Target (HigA family addiction module antitoxin, Aminobacterium sp. MB27-C1): MSNRKEKNMCKIEYDNILAFHPGFYLKELIEDMEITQDEFAKRLDISSKHLSEILSGKASVHEDVAMKLATVLGTSAGLWLNLQAKYNEKCEVIRSDRAELTSPQI

Starting nanobody (VHH): DVQLQASGGGSVQAGGSLRLSCVASQNISRYSLLGWYRQVPGSQRERVALILDNLPLYAGSVEGRFTISRDNAKNSIYLQMNNLKPEDSAVYYCRALSGGSYWGQGTQVTVSS

The two are predicted to dock like this:
């Protein structure tokens, strides 16, 4: 048991905190476009493995992918960067709460 | 899962405005993707506007004319439609995209030239 995962990395729920990775939104959009993930990766000009890691929440969306998403989807790059930042912030809150519950107060 | 009820459609002359409302049976804060779709008979349903968290995304044909918003306290999402054109005539549906969405009844929007 080397690495325990509690939930889908794209959607994490802990207590009353919900964290959505950009991959969660992308997965919904790809399904709505009725294309394969491999075809979407080709349009983005990234590897299918890299896209799969984003869609599962294992890889972050950085500026290069955000710009490619903006081009392919007709959004701003900032939208994707903001979604990633919000996910990271909520994940840090979750980690801090877990550490506090297992450690002495102050 | 969630029940969605859209309203606010009607008939208006070109250049006019309408505001659509969609009330959810559950707390919409648990849904990350909410939006409006439209369909003309015989055509595919098309995406009009989405809210990804608090960030709106619009179809190019409506950008600058339509505004999507949400009110978590009222479990509602809205679509403000300004400068309406005859090609905006359709049945409008709201949707929650994260699991179990129900397309329900739509609300008819008819724009006369």
């Amino acid at each position: 048991m080397s690495n325990r995962k509690e939930k889908n990395m794209c959607k994490i729920e802990y207590d009353n905190i919900l964290a959505f990775h950009p991959g969660f939104y992308l997965k919904e959009l790809i399904e709505d476009m009725e294309i394969t993930q491999d075809e979407f990766a080709k349009r983005l000009d990234i590897s299918s493995k890299h896209l799969s890691e984003i869609l599962s929440g294992k890889a972050s969306v950085h500026e290069d992918v955000a710009m490619k998403l903006a081009t392919v989807l007709g959004t701003s790059a900032g939208l994707w960067l903001n979604l990633q930042a919000k996910y990271n912030e909520k994940c840090e809150v979750i980690r801090s709460d877990r550490a506090e519950l297992t450690s002495p107060q102050i | 899962d969630v029940q969605l009820q859209a309203s606010g459609g009607g008939s208006v002359q070109a250049g006019g405005s309408l505001r659509l409302s969609c009330v959810a049976s559950q707390n919409i804060s648990r849904y990350s993707l909410l939006g409006w779709y439209r369909q003309v008979p015989g055509s595919q349903r098309e995406r009009v506007a989405l809210i990804l968290d608090n960030l709106p995304l619009y179809a190019g044909s409506v950008e600058g004319r339509f505004t999507i918003s949400r009110d978590n306290a009222k479990n509602s999402i809205y679509l403000q439609m300004n400068n309406l054109k005859p090609e905006d005539s359709a049945v409008y549906y709201c949707r929650a995209l994260s699991g179990g969405s129900y397309w329900g009844q739509g609300t008819q929007v008819t724009v006369s030239s």

The site combined a helical surface of the target (F24, Y25, E28, L29, D32, L73, L79, L83, K86), strand residues K11, E13, L18 and F20, and loop residues E34, G74 and T75. Numbering runs sequentially along each chain and follows no antibody scheme.

Initially, the binder's CDR1 rested on target Y25 through S32 and L33, with S32 also reaching F20. In CDR2, L52, L55 and L57 met target Y25, L79 and T75 respectively, while D53 formed a salt bridge with target K86. Framework Y37 and R47 engaged target D32.

All structures and binding changes here were computed, not measured. Each variant was compared with its parent, the best design up to that point.

## Variant 1: L52I, L97H

L52I with L97H came out behind in the prediction. Binder L52 had rested against target Y25, while L97 in CDR3 only grazed target E28. The variant could not be placed reliably, so there were no new contacts to show which mutation was responsible.

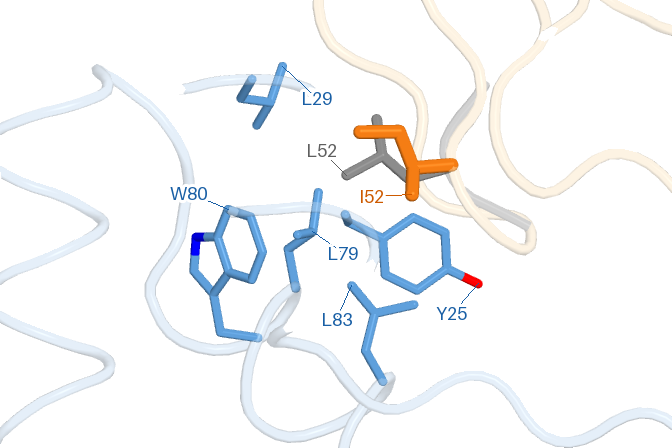
L52I overlaid on the parent's pose near target Y25, L29 and L79, with the old side chain gray, the new one orange and target residues blue. In every panel, a dashed line is a polar contact in that particular model; only those that persist from model to model count as bonds in the text.

## Variant 2: L97A, G99W

L97A and G99W made a far better predicted binder, which became the parent. G99 in CDR3 had no steady contact, whereas W99 lay across target K11, E13, L18 and F20. The light contact at binder position 97 moved from target E28 to F24. Covering the strands with a large ring probably helped, although the smaller A97 may also have let the loop settle.

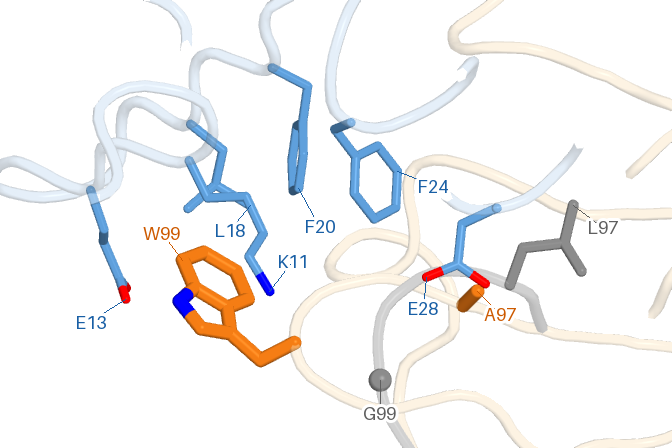
G99W and L97A, with the old binder overlaid on the new pose, beside target K11, E13, L18, F20 and F24.

## Variant 3: R30Y, W99L

R30Y plus W99L was predicted to destabilize the complex severely. Binder R30 in CDR1 had formed a salt bridge with target E13 and leaned on L18, both of which W99 also touched. No dependable pose emerged, perhaps because two neighboring holds on the strands changed at once.

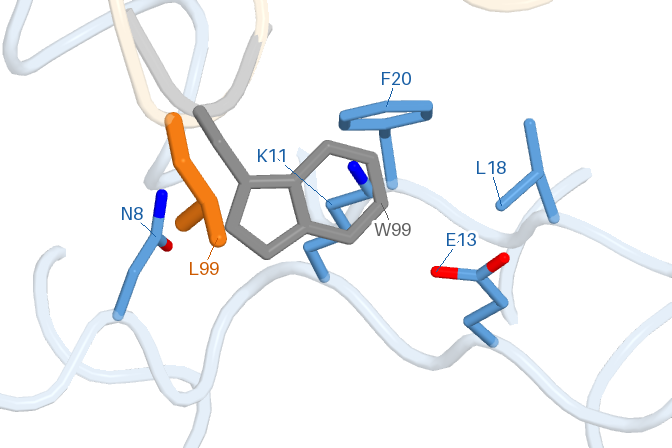
W99L near target K11, E13, L18 and F20.

## Variant 4: L55P, S98K

With L55P and S98K, the design fell far behind in the prediction. Binder L55 had contacted target L79 and L83, while S98 sat against target F20 and made a backbone hydrogen bond to K11. The new pose was uncertain. Proline could have distorted CDR2, or the added lysine could have been repelled by target K11.

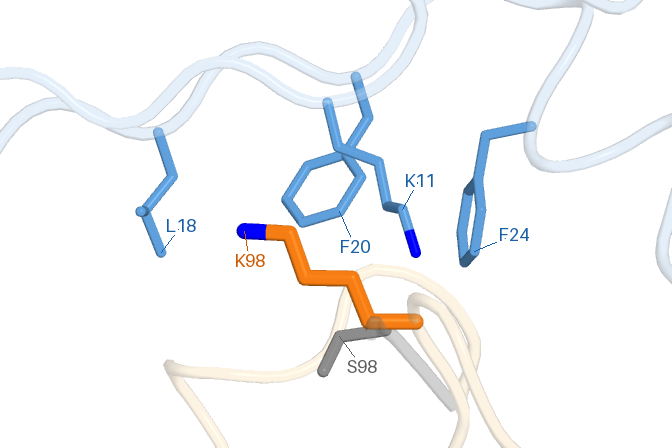
S98K overlaid on the parent's pose, with target K11, L18, F20 and F24.

## Variant 5: S32Y, L50N

S32Y and L50N gave a much poorer predicted binder. Binder S32 had nestled against target F20 and Y25, hydrogen bonding to the latter, and L50 in CDR2 had just brushed target L29. Tyrosine may have been too large for the serine's place, but without a reliable pose that remained an inference.

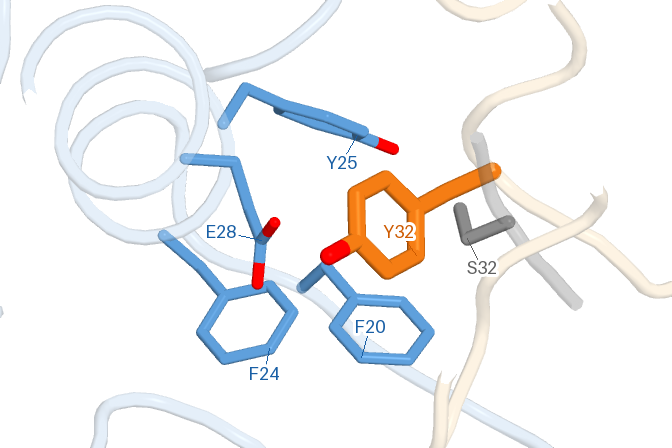
S32Y among target F20, F24, Y25 and E28.

## Variant 6: S32Q, L52K, A97I

The combination of S32Q, L52K and A97I came out far behind in the prediction. It enlarged the binder's two small side chains facing target F20, F24 and Y25, and put a charge where L52 had met target Y25 and L83. No clear pose was found, and either crowding or the cost of burying lysine could explain that.

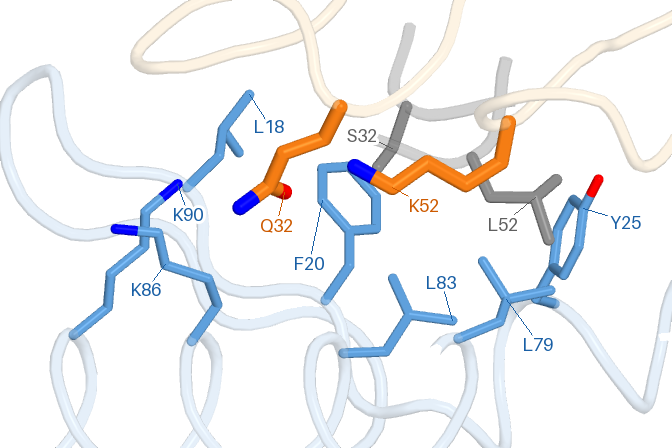
L52K and S32Q near target F20, Y25, L79 and L83.

## Variant 7: S32L, D53Y

A large destabilization was predicted for S32L with D53Y. Leucine could not reproduce binder S32's hydrogen bond to target Y25, and tyrosine lacked the charge for D53's salt bridge to target K86. The variant's placement was unreliable, so those losses could not be separated from the added bulk.

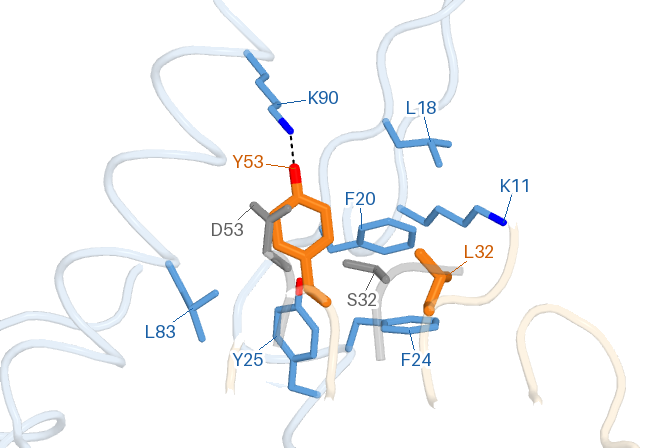
D53Y and S32L with target F20, F24, Y25 and L83.

## Variant 8: S32A, L55S

S32A with L55S came out ahead in the prediction, and both were carried forward. Binder A32 gave up the hydrogen bond to target Y25 but touched all three rings of F20, F24 and Y25. S55 kept target L79 and lost L83, while binder L33 and L52 lost target Y25 and L83 respectively. A methyl group plausibly suited the aromatic cluster better than a hydroxyl, though neither mutation was tested alone.

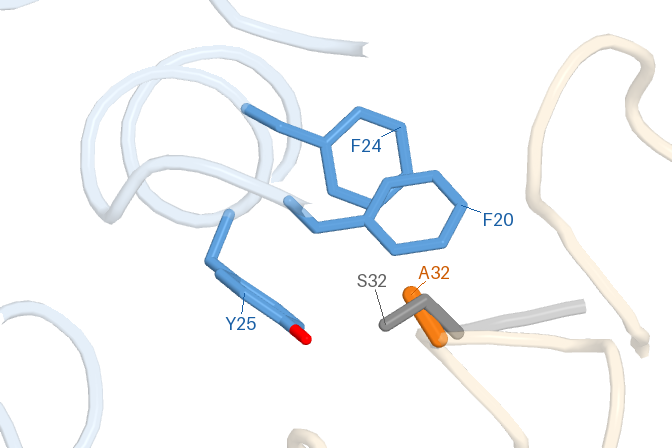
S32A against target F20, F24 and Y25.

## Variant 9: A97K, W99L

Pairing A97K with W99L produced a poorer predicted binder. Where A97 had only grazed target F24, K97 lay against it and formed a salt bridge with E28. However, L99 retained only target K11 from the tryptophan's contacts with K11, I12 and E13. Binder R30 also lost target L18, and L52 lost target L79. The new salt bridge apparently did not cover those losses.

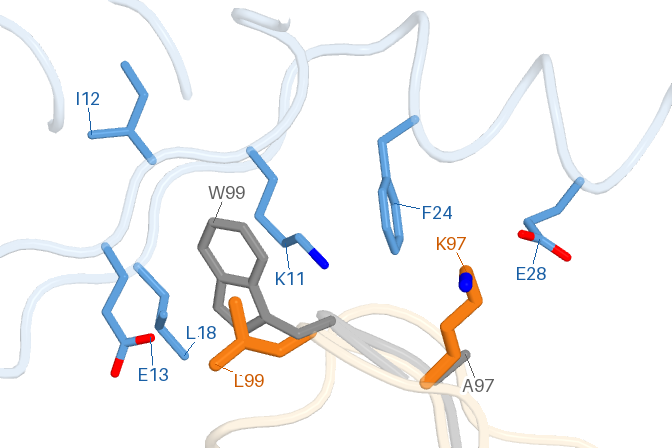
W99L and A97K beside target K11, I12, E13, F24 and E28.

## Variant 10: L33I, W99L

L33I and W99L were predicted to destabilize the complex. Binder L33 had touched target E28, and I33 added F24 and Y25. L99 kept the backbone hydrogen bond to target K11 and exchanged I12 for L18. These reasonable-looking contacts did not explain the decline.

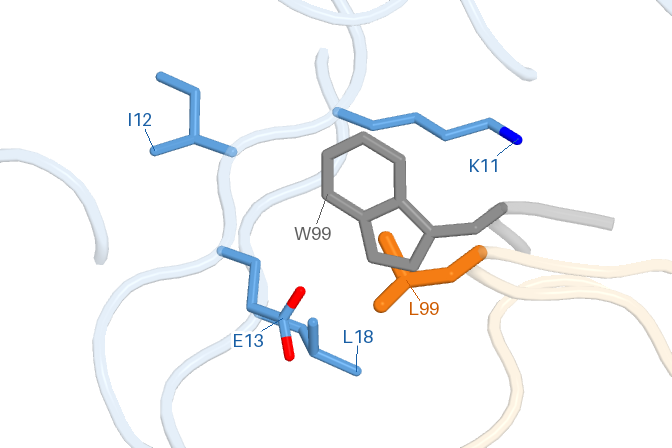
W99L with target K11, I12, E13 and L18.

## Variant 11: L52A, R95S

The prediction put L52A with R95S far behind the parent. Binder A52 still reached target Y25 but no longer L79, and S95 in CDR3 lost the arginine's salt bridge to target E28. The pose shifted, bringing binder L33 onto target Y25 while taking S98 off target F20 and W99 off target I12 and E13. One or both original side chains probably helped orient the whole nanobody.

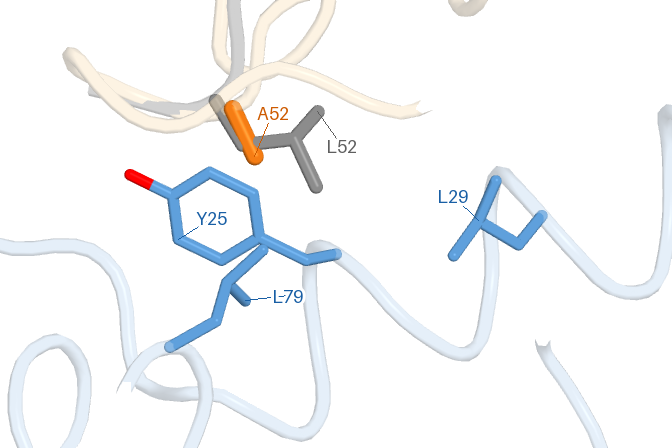
L52A near target Y25, L29 and L79.

## Variant 12: S55V, A97K, S98G

S55V, A97K and S98G together made a poorer predicted binder. V55 touched target L79 as serine had, and K97 again paired with target E28. G98 traded the serine's contact with target F20 for glancing ones with K11, F20 and F24. Binder R47 gained packing against target D32, but L52 lost target L79. That loss occurred in both A97K variants, hinting that the lysine disturbed the fit elsewhere.

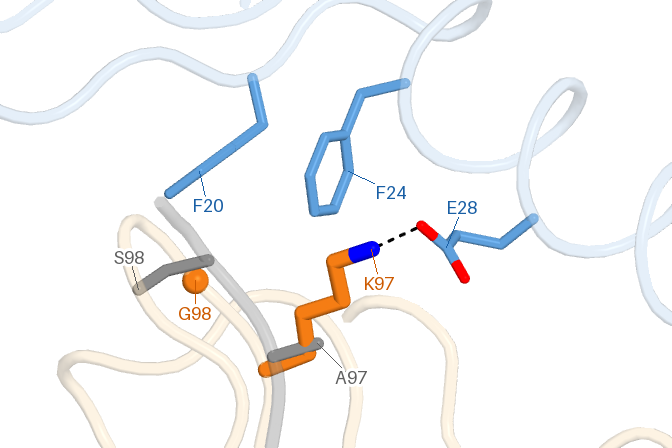
S98G and A97K beside target F20, F24 and E28.

## Variant 13: R30S, W99D

R30S with W99D was predicted to destabilize the complex greatly. Binder S30 lost the salt bridge to target E13 and scarcely reached L18. D99 paired with target K11 but gave up I12 and E13, and binder L52 lost target L79. Removing a positive charge and adding a negative one near target E13 probably hurt, as may the reduced nonpolar coverage.

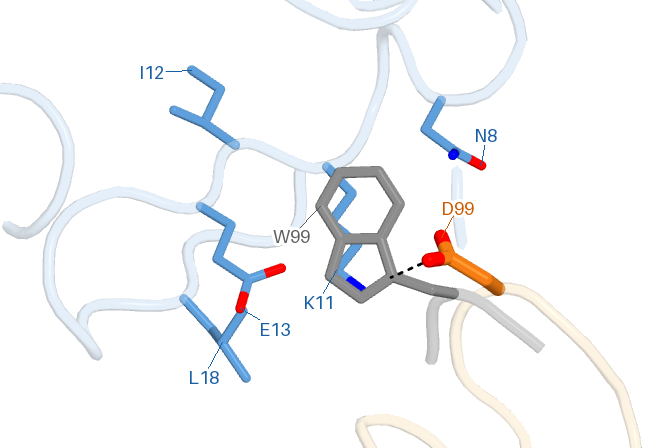
W99D near target K11, I12, E13 and L18.

## Variant 14: A32R, L52R, N54R

A32R, L52R and N54R yielded a far poorer predicted binder. Binder A32 had occupied the target's aromatic cluster, L52 had spanned target Y25 and L79, and N54 had skimmed target K86. No trustworthy pose resulted. Long, positive side chains were likely a poor match for both the nonpolar surface and that lysine.

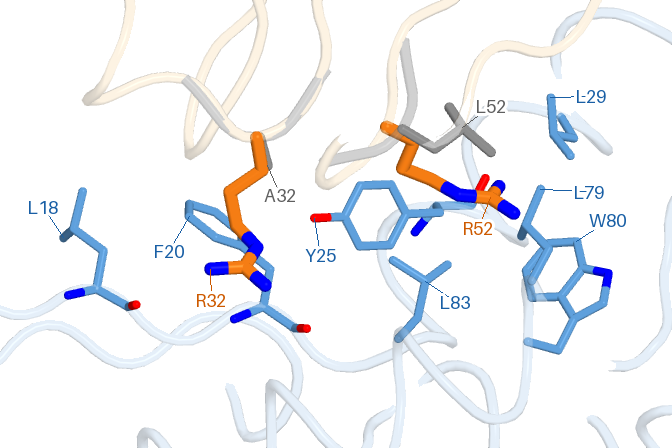
L52R and A32R overlaid on the parent's pose, near target F20, Y25, L79 and L83.

## Variant 15: S55W, R95Y, S98V

The variant carrying S55W, R95Y and S98V came out far behind in the prediction. Binder W55 extended beyond target L79 to L29 and T75, but Y95 replaced the salt bridge to target E28 with a hydrogen bond, and V98 only brushed the strands. The salt bridge from binder R30 to target E13 also disappeared, as did D53's packing against target K86. The extra nonpolar contact seemingly could not compensate.

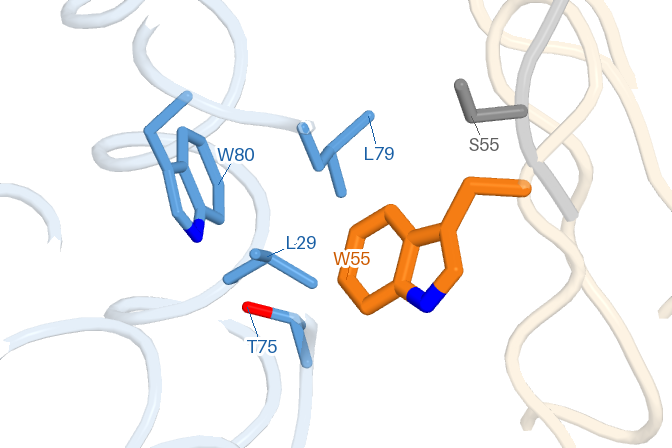
S55W with target L29, T75, L79 and W80.

## Variant 16: L33I, S98G, W99L

L33I, S98G and W99L were predicted to stabilize the complex, and this variant became the parent. Binder I33 added target F24 and Y25 to its E28 contact, and L99 covered target K11, E13 and L18. G98 left target F20 and joined L99 in making backbone hydrogen bonds to target K11. Binder D53 gained target Y25, while S55 loosened from target L79.

This differed from variant 10 only by S98G, so the glycine made the difference in this background. Its flexibility may have let the backbone align with the target strand. The benefit looked context dependent, since G98 made no such bond in variant 12, where K97 and W99 flanked it.

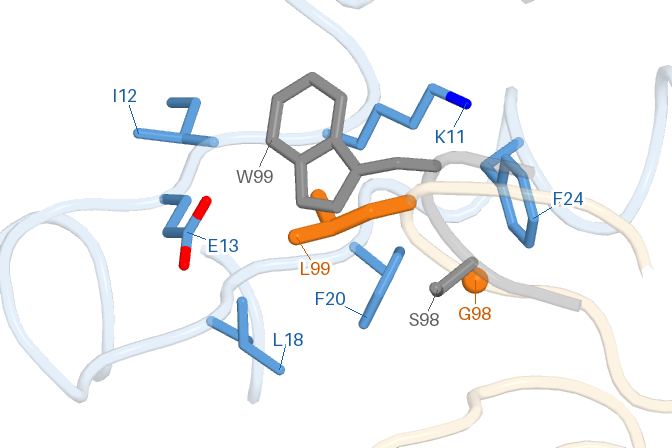
W99L and S98G beside target K11, E13, L18 and F20.

## Variant 17: R30S, G98S, L99D

R30S, G98S and L99D left the design far behind in the prediction. Binder S30 had only faint contact with target L18 and F20, and S98 returned to target F20 without the backbone bond. D99 formed a salt bridge with target K11 but lost its own backbone bond, along with target E13 and L18. Farther away, binder R47 lost target L29 and its D32 salt bridge. As in variant 13, an ion pair seemed a poor substitute for covering the strands.

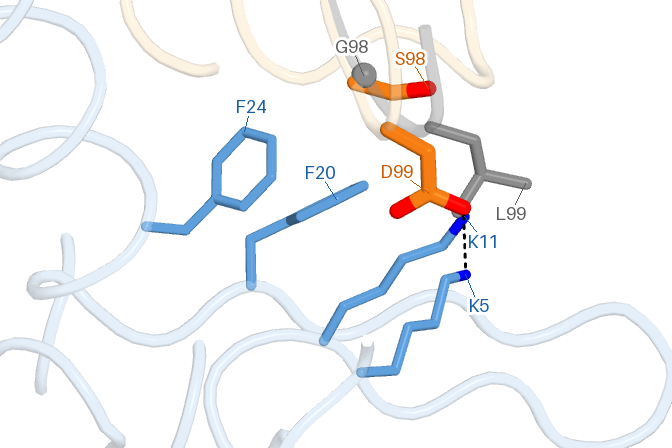
L99D and G98S, with the old binder overlaid on the new pose, near target K11, F20 and F24.

## Variant 18: A32G, S55Y, L99R

A much poorer predicted binder resulted from A32G, S55Y and L99R. Without its methyl group, binder position 32 hardly reached the aromatic cluster. R99 paired with target E13 but lost K11 and L18. Y55 spread over target L79, N82 and L83, while binder L52 lost target L79 and D53 lost target Y25. The gains at the edges apparently counted for less than the central packing and backbone bond they replaced.

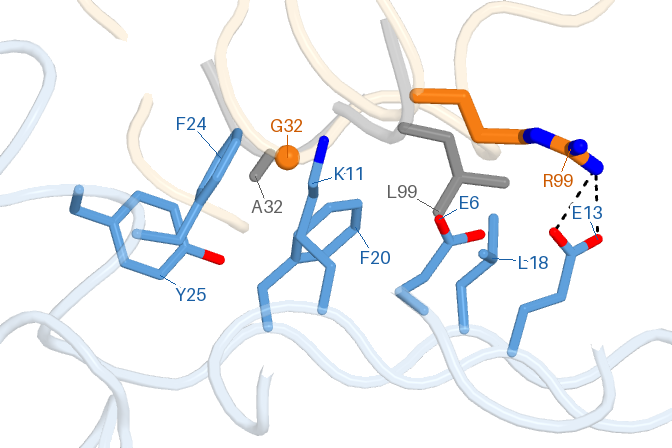
L99R and A32G with target K11, E13, L18, F20, F24 and Y25.

## Variant 19: R30Y, L52M

R30Y with L52M came out behind in the prediction. Binder Y30 rested on target L18 as arginine had, and M52 kept target Y25 while exchanging L79 for L29 and W80. Binder D53 lost target Y25, and L99 no longer packed against target K11. These indirect losses may explain the result, but could not be assigned to either mutation.

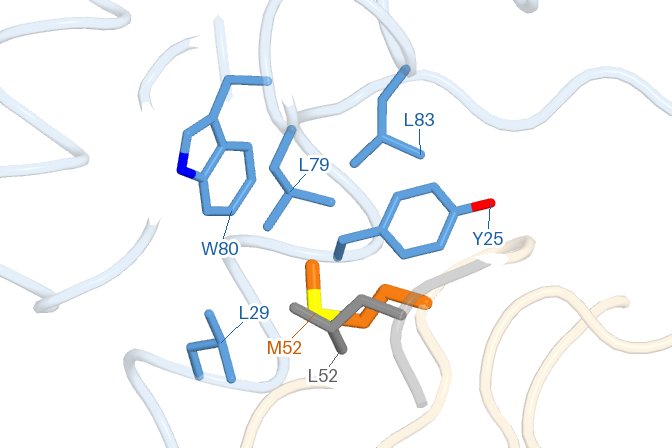
L52M among target Y25, L29, L79, W80 and L83.

## The final design

Variant 16 was the best overall and a far better predicted binder than the start. It carried S32A, L33I, L55S, L97A, S98G and G99L.

Final sequence: DVQLQASGGGSVQAGGSLRLSCVASQNISRYAILGWYRQVPGSQRERVALILDNSPLYAGSVEGRFTISRDNAKNSIYLQMNNLKPEDSAVYYCRAAGLGSYWGQGTQVTVSS

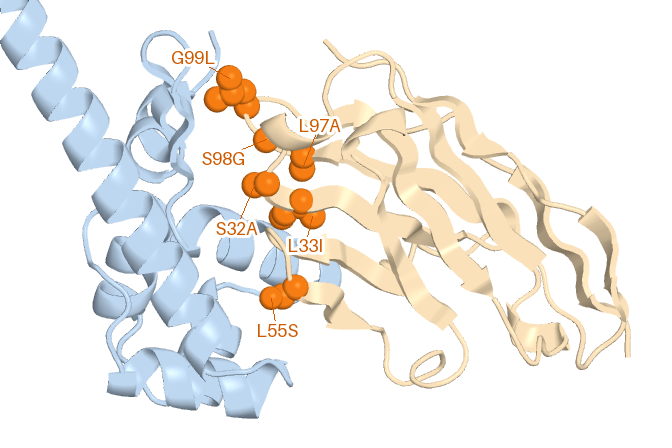
The final complex, with the target pale blue, the binder pale orange and side chains that differ from the start as orange spheres.

The predictions favored closely fitting nonpolar side chains at the center: binder A32 against target F20, F24 and Y25, I33 beside it, and L52 spanning target Y25 and L79. Along the strands, they favored a small A97 followed by a hydrophobic residue at 99, either tryptophan or, best of all, leucine with G98, which allowed both backbones to bond to target K11. Binder R30 covered target L18 alongside.

Around that center, the favored design kept salt bridges from binder R95, R47 and D53 to target E28, D32 and K86 respectively, plus hydrogen bonds from framework Y37 and Q44 to target D32 and E34.

Because mutations came in groups, the warnings for individual positions are less certain. The predictions disfavored variants with a bulky residue or glycine at binder position 32, a replacement for R30, L52 or R95, an aromatic residue at 55, or a charge at 97 through 99. New salt bridges and larger side chains did not pay off when existing contacts were lost along the way.